The target is a HEAT repeat domain-containing protein from Planctomycetaceae, and the sequence used may be just one domain of it.

Target sequence: MKLIALCLLTLTLIGCSNSTPAAPEVSPGLTEAQLVPTLQKIAETGKYDDVLQDLTVGLENAGHMQQAVAVQSFQEISDPEDVKKQAAQVLETIKK

Starting binder: QSLEEEIIILIKIFGQLTIEIIRFLKKNKLASKKDLRKILRILQNILVDIVERILEENGIERPPKSVRRALREVASDQSKILKKILQ

Structure prediction before any mutation:
């Protein structure tokens, strides 16, 4: 922890982070059984807007934290085909 | 400060450093759009690994809700910022 604390102090001078007030209440998230079908639908359609929050929280609850972070990138992707590819990659990861 | 608060500070600082790296690479034409997306994903995965390892070393198998929220929020903000950088 001592080395990490020193790094944190040094890096604080580089940039300003935007602190946001507490977010509104979040849904309980998708169940573990719902994760695969939901990702399959995104992989087929490229549409995620209605389910992103529920998917994210469901992935967190199932212990797939890296995948919960990865699906945030859907928001920067303009091409639906690239969304389909990433959803398929996430799907393959959570299956094994 | 508690371990949880220290980890949240780490998440925010690492998250901002990641964005500064991406801005630098874009400004100096050192990476393509595809490369910048890949770099962001790699650094995001590294951060999650670091956080989970710190928690595991302290006997915490699963991140607390506040840590999970911080990771999610930083990742979402980074994705929105990357979209603007690549426009």
């Amino acid at each position: 922890m001592k080395l990490i604390a020193l790094c944190l102090l040094t890096l604080t001078l580089i940039g300003c982070s935007n602190s946001t007030p507490a977010a509104p209440e979040v849904s309980p998230g998708l169940t573990e059984a719902q994760l695969v079908p939901t990702l399959q639908k995104i992989a087929e359609t490229g549409k995620y807007d209605d389910v992103l929050q529920d998917l994210t929280v469901g992935l967190e609850n199932a212990g797939h934290m890296q995948q919960a972070v990865a699906v945030q990138s859907f928001q920067e992707i303009s091409d639906p085909e690239d969304v389909k590819k990433q959803a398929a990659q996430v799907l393959e990861t959570i299956k094994k | 400060q508690s371990l949880e608060e220290e980890i949240i500070i780490l998440i925010k600082i690492f998250g901002q450093l990641t964005i500064e790296i991406i801005r630098f690479l874009k400004k100096n034409k050192l990476a393509s759009k595809k490369d910048l997306r890949k770099i962001l994903r790699i650094l995001q995965n590294i951060l999650v690994d670091i956080v989970e390892r710190i928690l595991e070393e302290n006997g915490i198998e699963r991140p607390p809700k506040s840590v999970r929220r911080a990771l999610r929020e930083v990742a979402s903000d980074q994705s929105k910022i990357l979209k603007k950088i690549l426009q």

The site is mostly helical, running from target Thr56 to Gln86 and mixing hydrophobic residues with glutamates and glutamines. The binder is an 87-residue, three-helix miniprotein, and every edit is made to it. All structures and binding effects described here are inferred by computation, and none has been measured.

## Variant 1

What happens when Leu10 goes to Phe and Ser76 to Leu? The variant ranks far worse, with no reliable placement on the target. Leu10 has no stable contact, but Ser76, in helix 3, rests against target Gln72 and hydrogen-bonds to target Gln75. Leucine cannot make that side-chain bond, though either edit could be responsible.

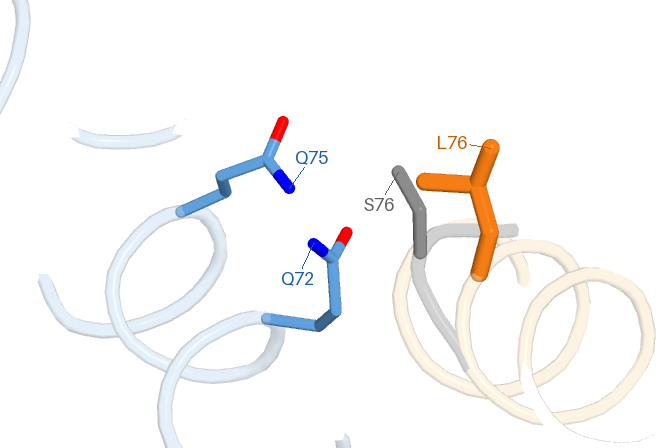
Ser76 to Leu beside target Gln72 and Gln75, with the old side chain gray, the new one orange and target residues blue. Only one of the repeated predictions is pictured each time, with dashes for its possible hydrogen bonds; the text counts only contacts that most of the models share.

## Variant 2

How do Leu3 to Phe and Arg37 to Lys fare? Predicted affinity decreases sharply. Position 3 stays off the interface. Arg37, in helix 2, forms a salt bridge with target Glu76, which lysine only grazes. The binder shifts, and its Leu82 also leaves that glutamate. Positive charge alone may not replace arginine's reach, although the edits are not separated.

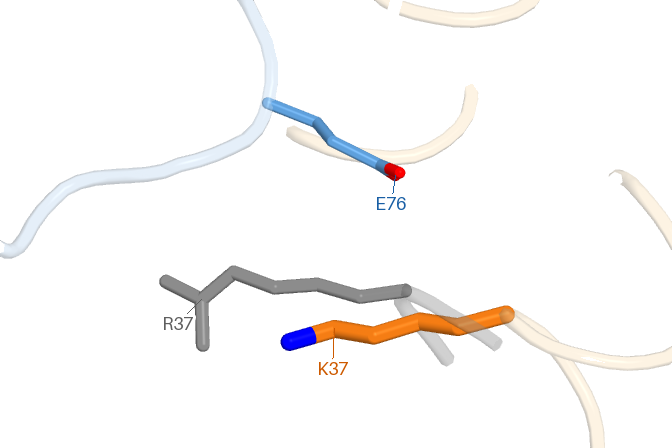
Arg37 to Lys beside target Glu76.

## Variant 3

What follows from Ile13 to Leu with Gln44 to Val? The pair is predicted to be very harmful, leaving the binding position uncertain. Ile13, in helix 1, lies against target Leu8 and Leu11, and Gln44, in helix 2, against target Val69. Valine is shorter and less suited to a helix, a possible but unisolated cause.

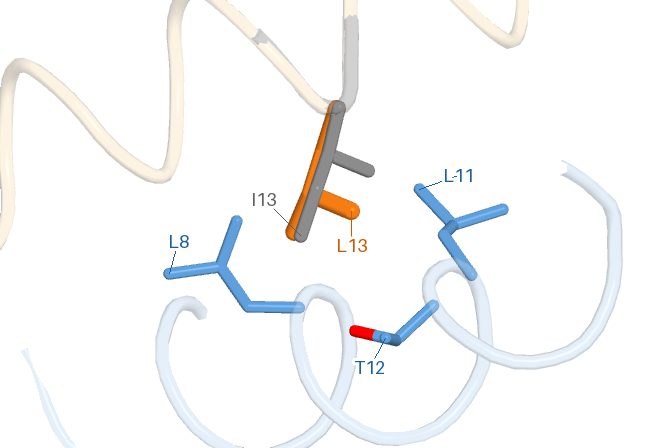
Ile13 to Leu, overlaid on the earlier pose, near target Leu8, Leu11 and Thr12.

## Variant 4

Where do Leu71 to Gln and Lys80 to Asp lead? The variant ranks far worse, and no dependable complex emerges. In helix 3, Leu71 covers target Met65, while Lys80 brushes target Gln75. Losing hydrophobic cover could hurt, as could adding negative charge near an acidic surface.

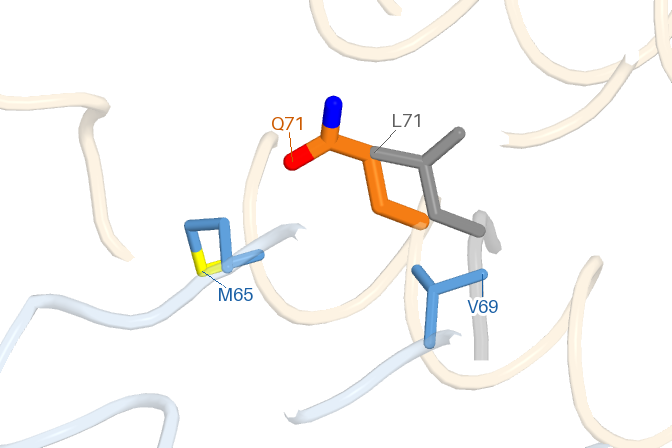
Leu71 to Gln near target Met65 and Val69.

## Variant 5

What is the effect of Ile9 to Met with Ile13 to Trp? The pair is predicted to be harmless, ranking about level, and is not kept. Both isoleucines touch target Leu8, and Ile13 also meets target Leu11. Neither replacement holds a stable contact, suggesting that these helix 1 interactions are dispensable.

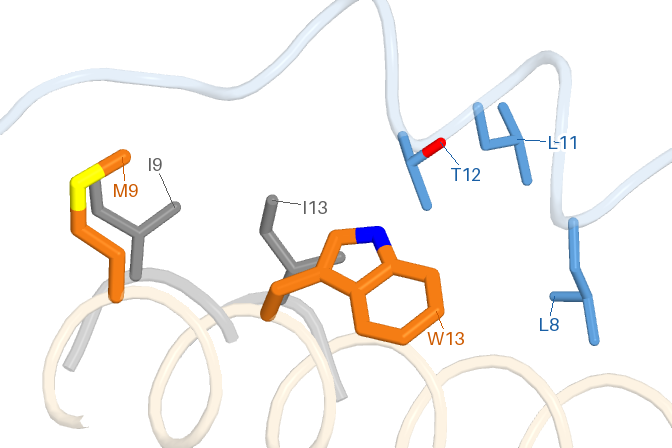
Ile9 to Met and Ile13 to Trp near target Leu8, Leu11 and Thr12.

## Variant 6

How does the design respond to Glu73 to Asp and Ala75 to Ser? Predicted affinity decreases. Position 73 makes no lasting contact either way. Ala75, in helix 3, fits against target Val69 and Gln72, but serine retains only the valine. As the binder moves, its Ser76 loses target Gln72 and Gln75. A hydroxyl may suit this spot poorly, or aspartate may weaken the helix.

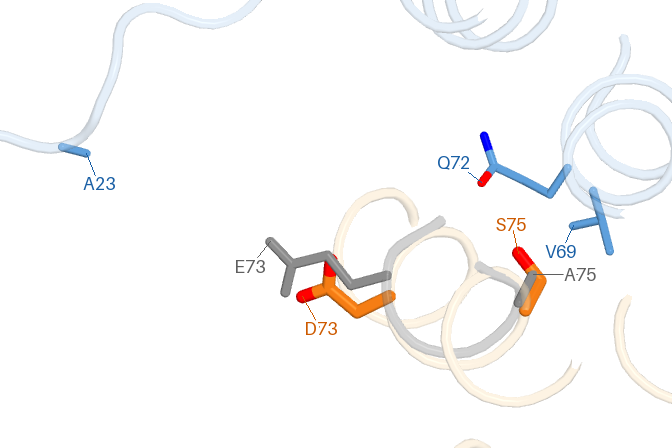
Glu73 to Asp and Ala75 to Ser, with target Ala23, Val69 and Gln72.

## Variant 7

What comes of Leu17 to Glu with Leu71 to Phe? The variant ranks better and becomes the best design so far, carrying both edits forward. Position 17, in helix 1, remains outside the interface. Leu71 touches target Met65, whereas phenylalanine spans both Met65 and Val69 of the target. This broader hydrophobic cover plausibly outweighs binder Ser76 slipping off target Gln72, though Glu17 may contribute.

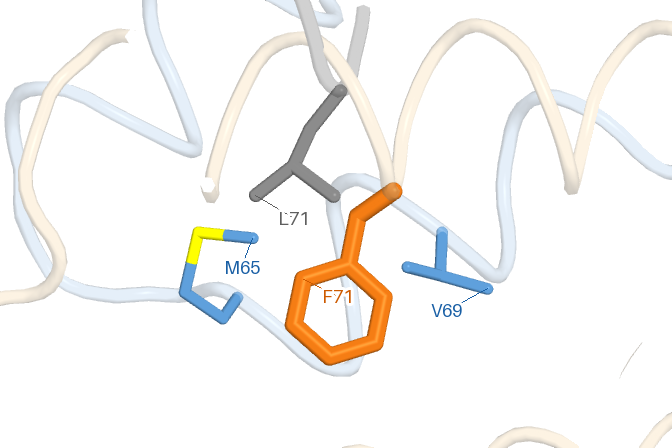
Leu71 to Phe beside target Met65 and Val69.

## Variant 8

What does Ala75 to Met do? This edit is predicted to be very harmful, and the binder finds no convincing pose. Alanine's methyl group sits against target Val69 and Gln72. Methionine probably needs more room than the closely packed helices allow.

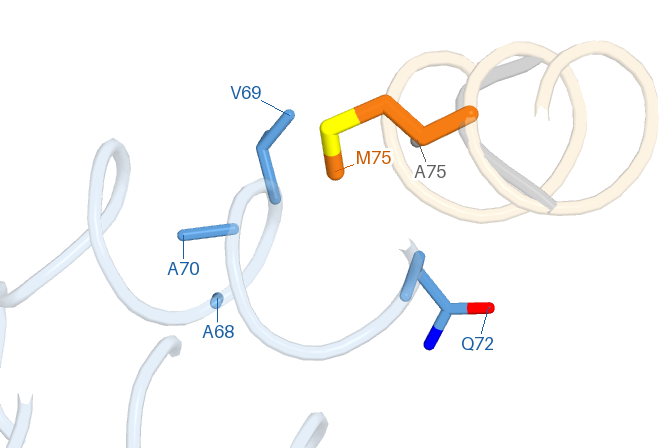
Ala75 to Met, overlaid on the earlier pose, near target Ala68, Val69, Ala70 and Gln72.

## Variant 9

How do Arg37 to Asp and Arg68 to Val rank? They rank far worse. Aspartate loses the contact with target Glu76, which may repel it. In helix 3, valine still touches target Glu60 and Met65 and adds target Gly63, but lacks arginine's hydrogen bond to target Asn61. The binder shifts, gaining a salt bridge from its Arg62 to target Glu32 while its Arg41 and Gln44 lose packing. Either edit could drive the decline.

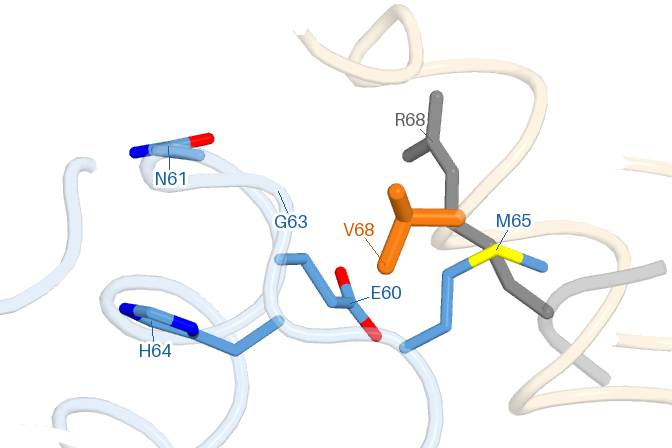
Arg68 to Val near target Glu60, Asn61, Gly63 and Met65.

## Variant 10

What results from Val48 to Leu? Predicted affinity decreases. Both side chains contact target Met65 and Gln66 from helix 2, but with leucine the pose changes, and binder Asn45 and Asp49 lose their hydrogen bonds to that glutamine. The extra bulk seems to push these neighbours away, despite new packing along helix 3.

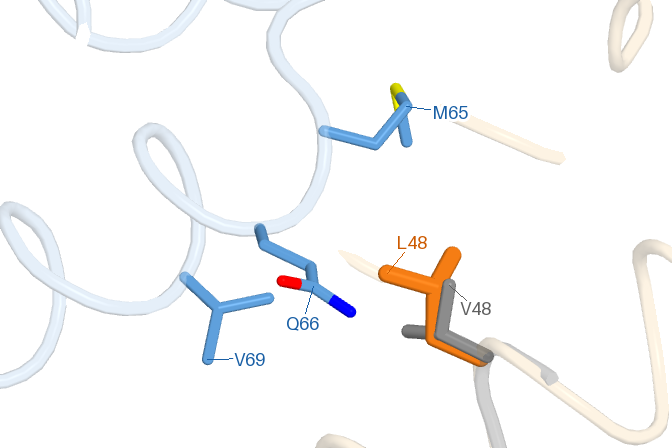
Val48 to Leu, with the old binder overlaid on the new pose, beside target Met65, Gln66 and Val69.

## Variant 11

How does Arg62 to Gln with Leu82 to Phe compare? The pair ranks worse. From a loop, Arg62 hydrogen-bonds to the backbone of target Asn61, which the shorter glutamine scarcely reaches. Position 82, in helix 3, keeps its contact with target Glu76 as the binder shifts. The lost bond is a plausible cause, but phenylalanine may share the blame.

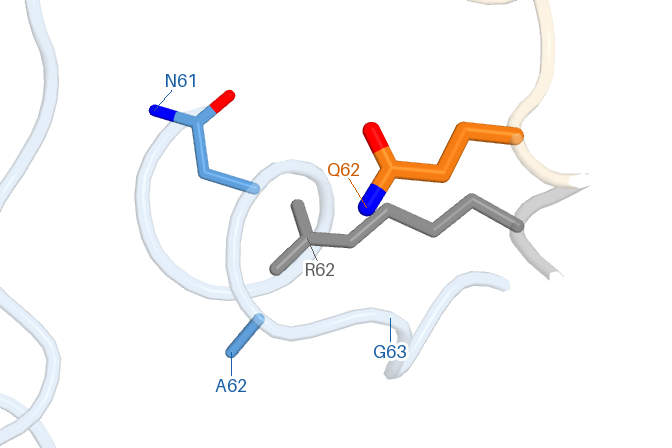
Arg62 to Gln near target Asn61, Ala62 and Gly63.

## Variant 12

What happens with Glu6 to Arg? Predicted affinity increases, and the edit joins the best design so far. Neither residue at this helix 1 position touches the target consistently, so contacts do not explain the gain. A more positive binder might suit the site's glutamates from a distance.

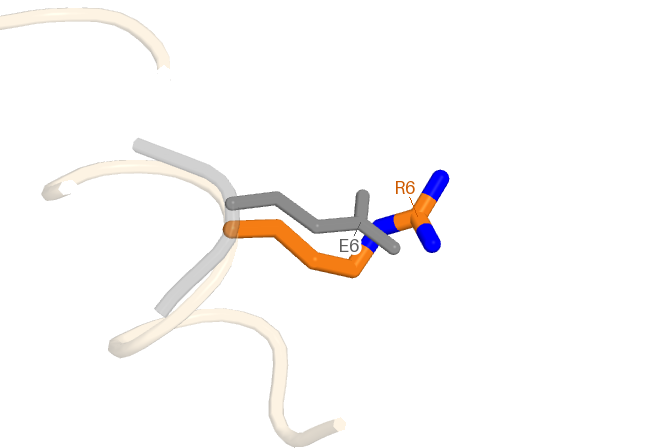
Glu6 to Arg, with no target residue near enough to show.

## Variant 13

How does Leu40 to Phe fare? It is predicted to be very harmful, giving no trustworthy pose. Leu40, in helix 2, has no lasting target contact to account for this. The larger ring may disturb the binder's own packing.

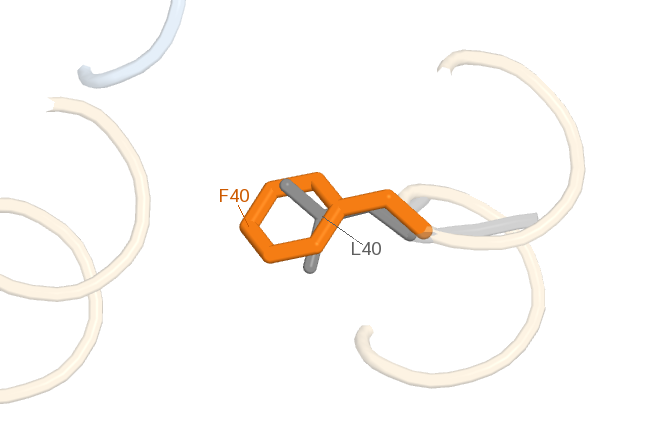
Leu40 to Phe, overlaid on the earlier pose, with no target residue nearby.

## Variant 14

What follows from Arg37 to Glu alone? Predicted affinity decreases steeply, and the binder's placement becomes uncertain. In the best design so far, Arg37 only skims target Glu76 and Ile77. Even so, reversing its charge beside a glutamate probably introduces repulsion, consistent with the earlier aspartate variant.

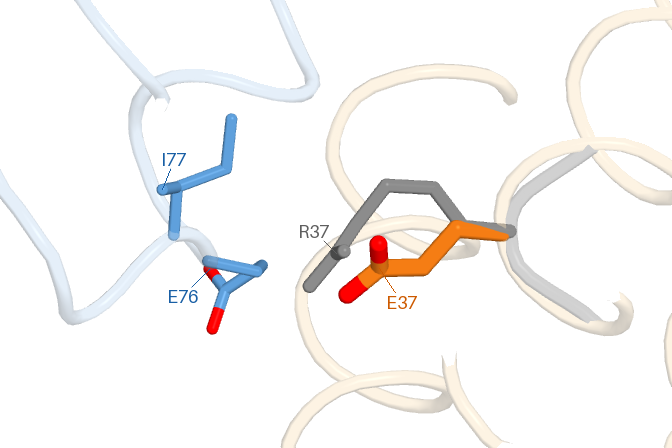
Arg37 to Glu, overlaid on the earlier pose, near target Glu76 and Ile77.

## Variant 15

Where does Arg41 to Asn rank? It ranks worse. From helix 2, arginine lies against target Ala70 and hydrogen-bonds to target Gln86. Asparagine loses the bond and hardly meets the alanine, and the binder shifts. Polarity without length appears insufficient here.

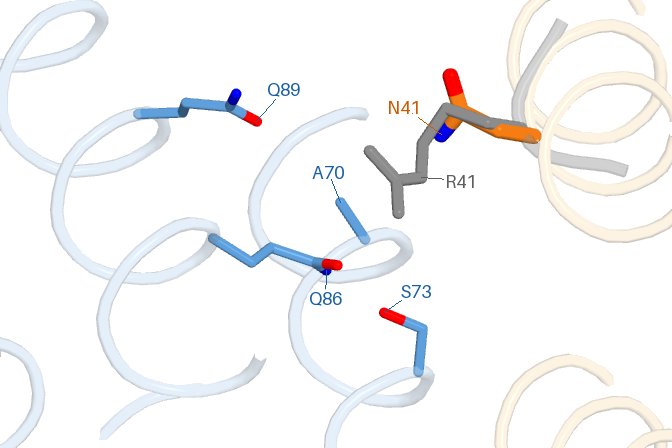
Arg41 to Asn near target Ala70, Ser73, Gln86 and Gln89.

## Variant 16

What is the effect of Arg72 to Asn? The edit is predicted to be very harmful, with no well-defined complex. Arg72, in helix 3, rests on target Thr56 and forms a salt bridge with target Glu60. Short, neutral asparagine cannot supply that charge pairing, which likely helps anchor the helix.

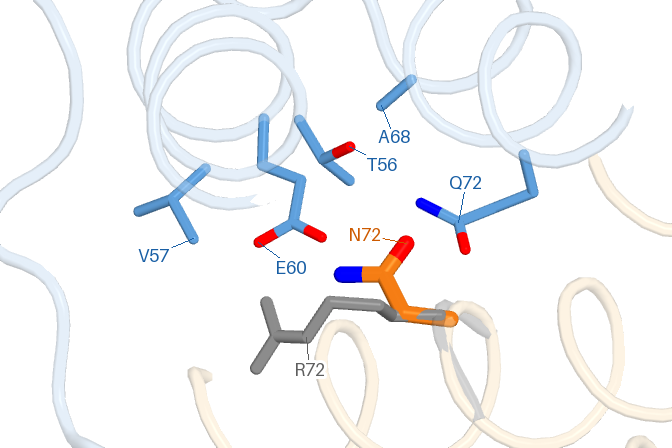
Arg72 to Asn, overlaid on the earlier pose, near target Thr56, Val57 and Glu60.

## Variant 17

What does Asn45 to Lys do? It is predicted to be helpful and is kept in the best design so far. Lysine, in helix 2, preserves the packing and backbone hydrogen bond with target Gln66. Binder Arg41 trades target Gln86 for hydrogen bonds to that same Gln66, backbone included. Binder Val48 gains target Val69, while binder Ala75 loses it. The benefit may come from this rearrangement or from the added positive charge.

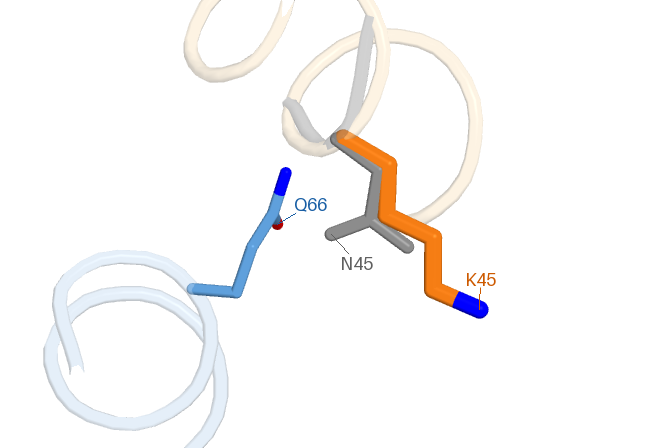
Asn45 to Lys, with the old binder overlaid on the new pose, beside target Gln66.

## Variant 18

How do Glu4 to Gln and Arg68 to Phe fare together? The variant ranks far worse and has no reliable pose. Glu4 is off the interface, while Arg68 contacts target Glu60 and Met65 and hydrogen-bonds to target Asn61. Like valine, phenylalanine offers neither that bond nor a positive charge, though neither replacement is tested alone.

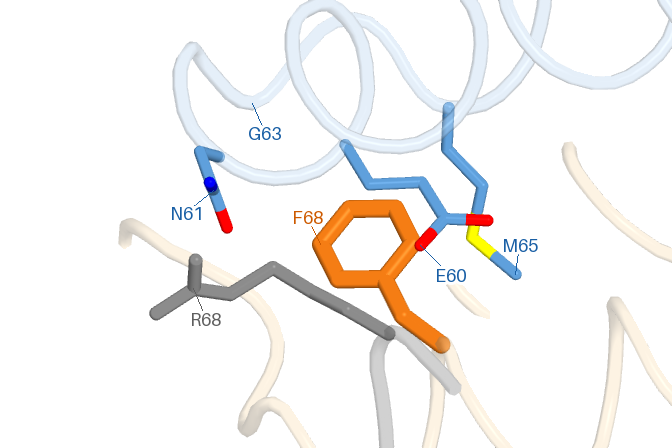
Arg68 to Phe near target Glu60, Asn61, Gly63 and Met65.

## Variant 19

What comes of Arg72 to Pro with Lys83 to Arg? Predicted affinity decreases greatly. Proline touches target Thr56, Glu60, Ala68 and Gln72, but gives up the salt bridge and may distort helix 3. Position 83 swaps packing on target Glu76 for a hydrogen bond to the backbone of target Gln75. The binder shifts, and its Arg41 and Arg68 each lose a hydrogen bond. The missing salt bridge echoes the asparagine result, although Arg83 could also matter.

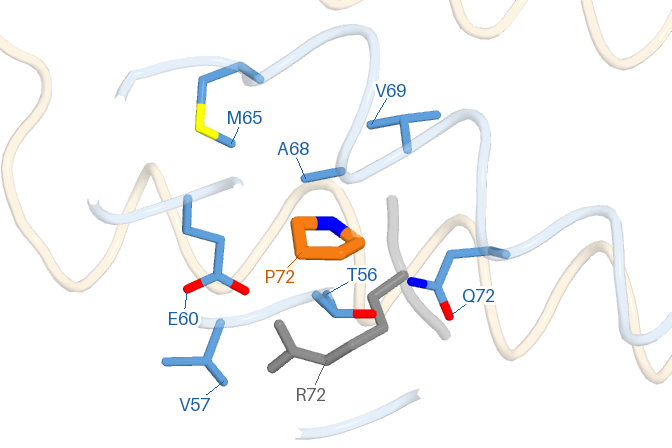
Arg72 to Pro near target Thr56, Glu60, Ala68 and Gln72.

## The resulting design

The overall best is variant 17, which combines Glu6 to Arg, Leu17 to Glu, Asn45 to Lys and Leu71 to Phe. It ranks far better than the start, and its interface is predicted with confidence.

Final binder: QSLEERIIILIKIFGQETIEIIRFLKKNKLASKKDLRKILRILQKILVDIVERILEENGIERPPKSVRRAFREVASDQSKILKKILQ

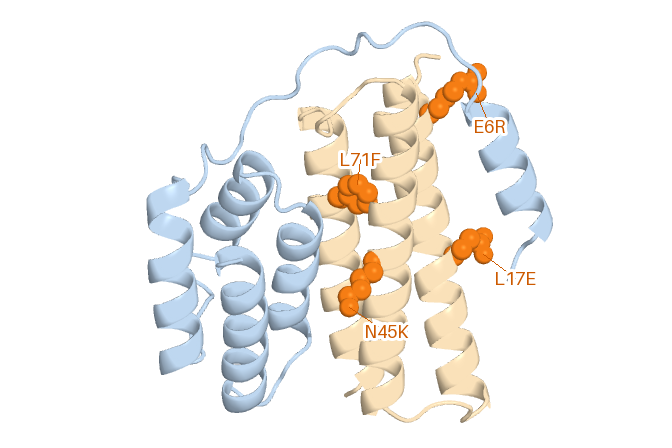
The final complex, with the target pale blue, the binder pale orange and side chains that differ from the start as orange spheres.

The predictions favor an interface carried by binder helices 2 and 3, with a hydrophobic centre over target Met65 and Val69. Size matters there: valine at binder position 48, small alanine at 75 and, on the evidence of a paired edit, phenylalanine at 71.

Around that centre, they favor long, positive side chains. Binder Arg37 and Arg72 pair with target Glu76 and Glu60, while binder Arg41 and Lys45 join Asp49 in engaging target Gln66. Paired edits also support keeping binder Arg62 and Arg68 for hydrogen bonds to target Asn61, Gln44 against target Val69, and Ser76 beside target Gln75. Away from the interface, arginine is preferred to glutamate at binder position 6.

On these predictions, the things to avoid in the binder are negative charge at 37, shorter replacements for the interface arginines, and extra bulk at 40, 48 or 75.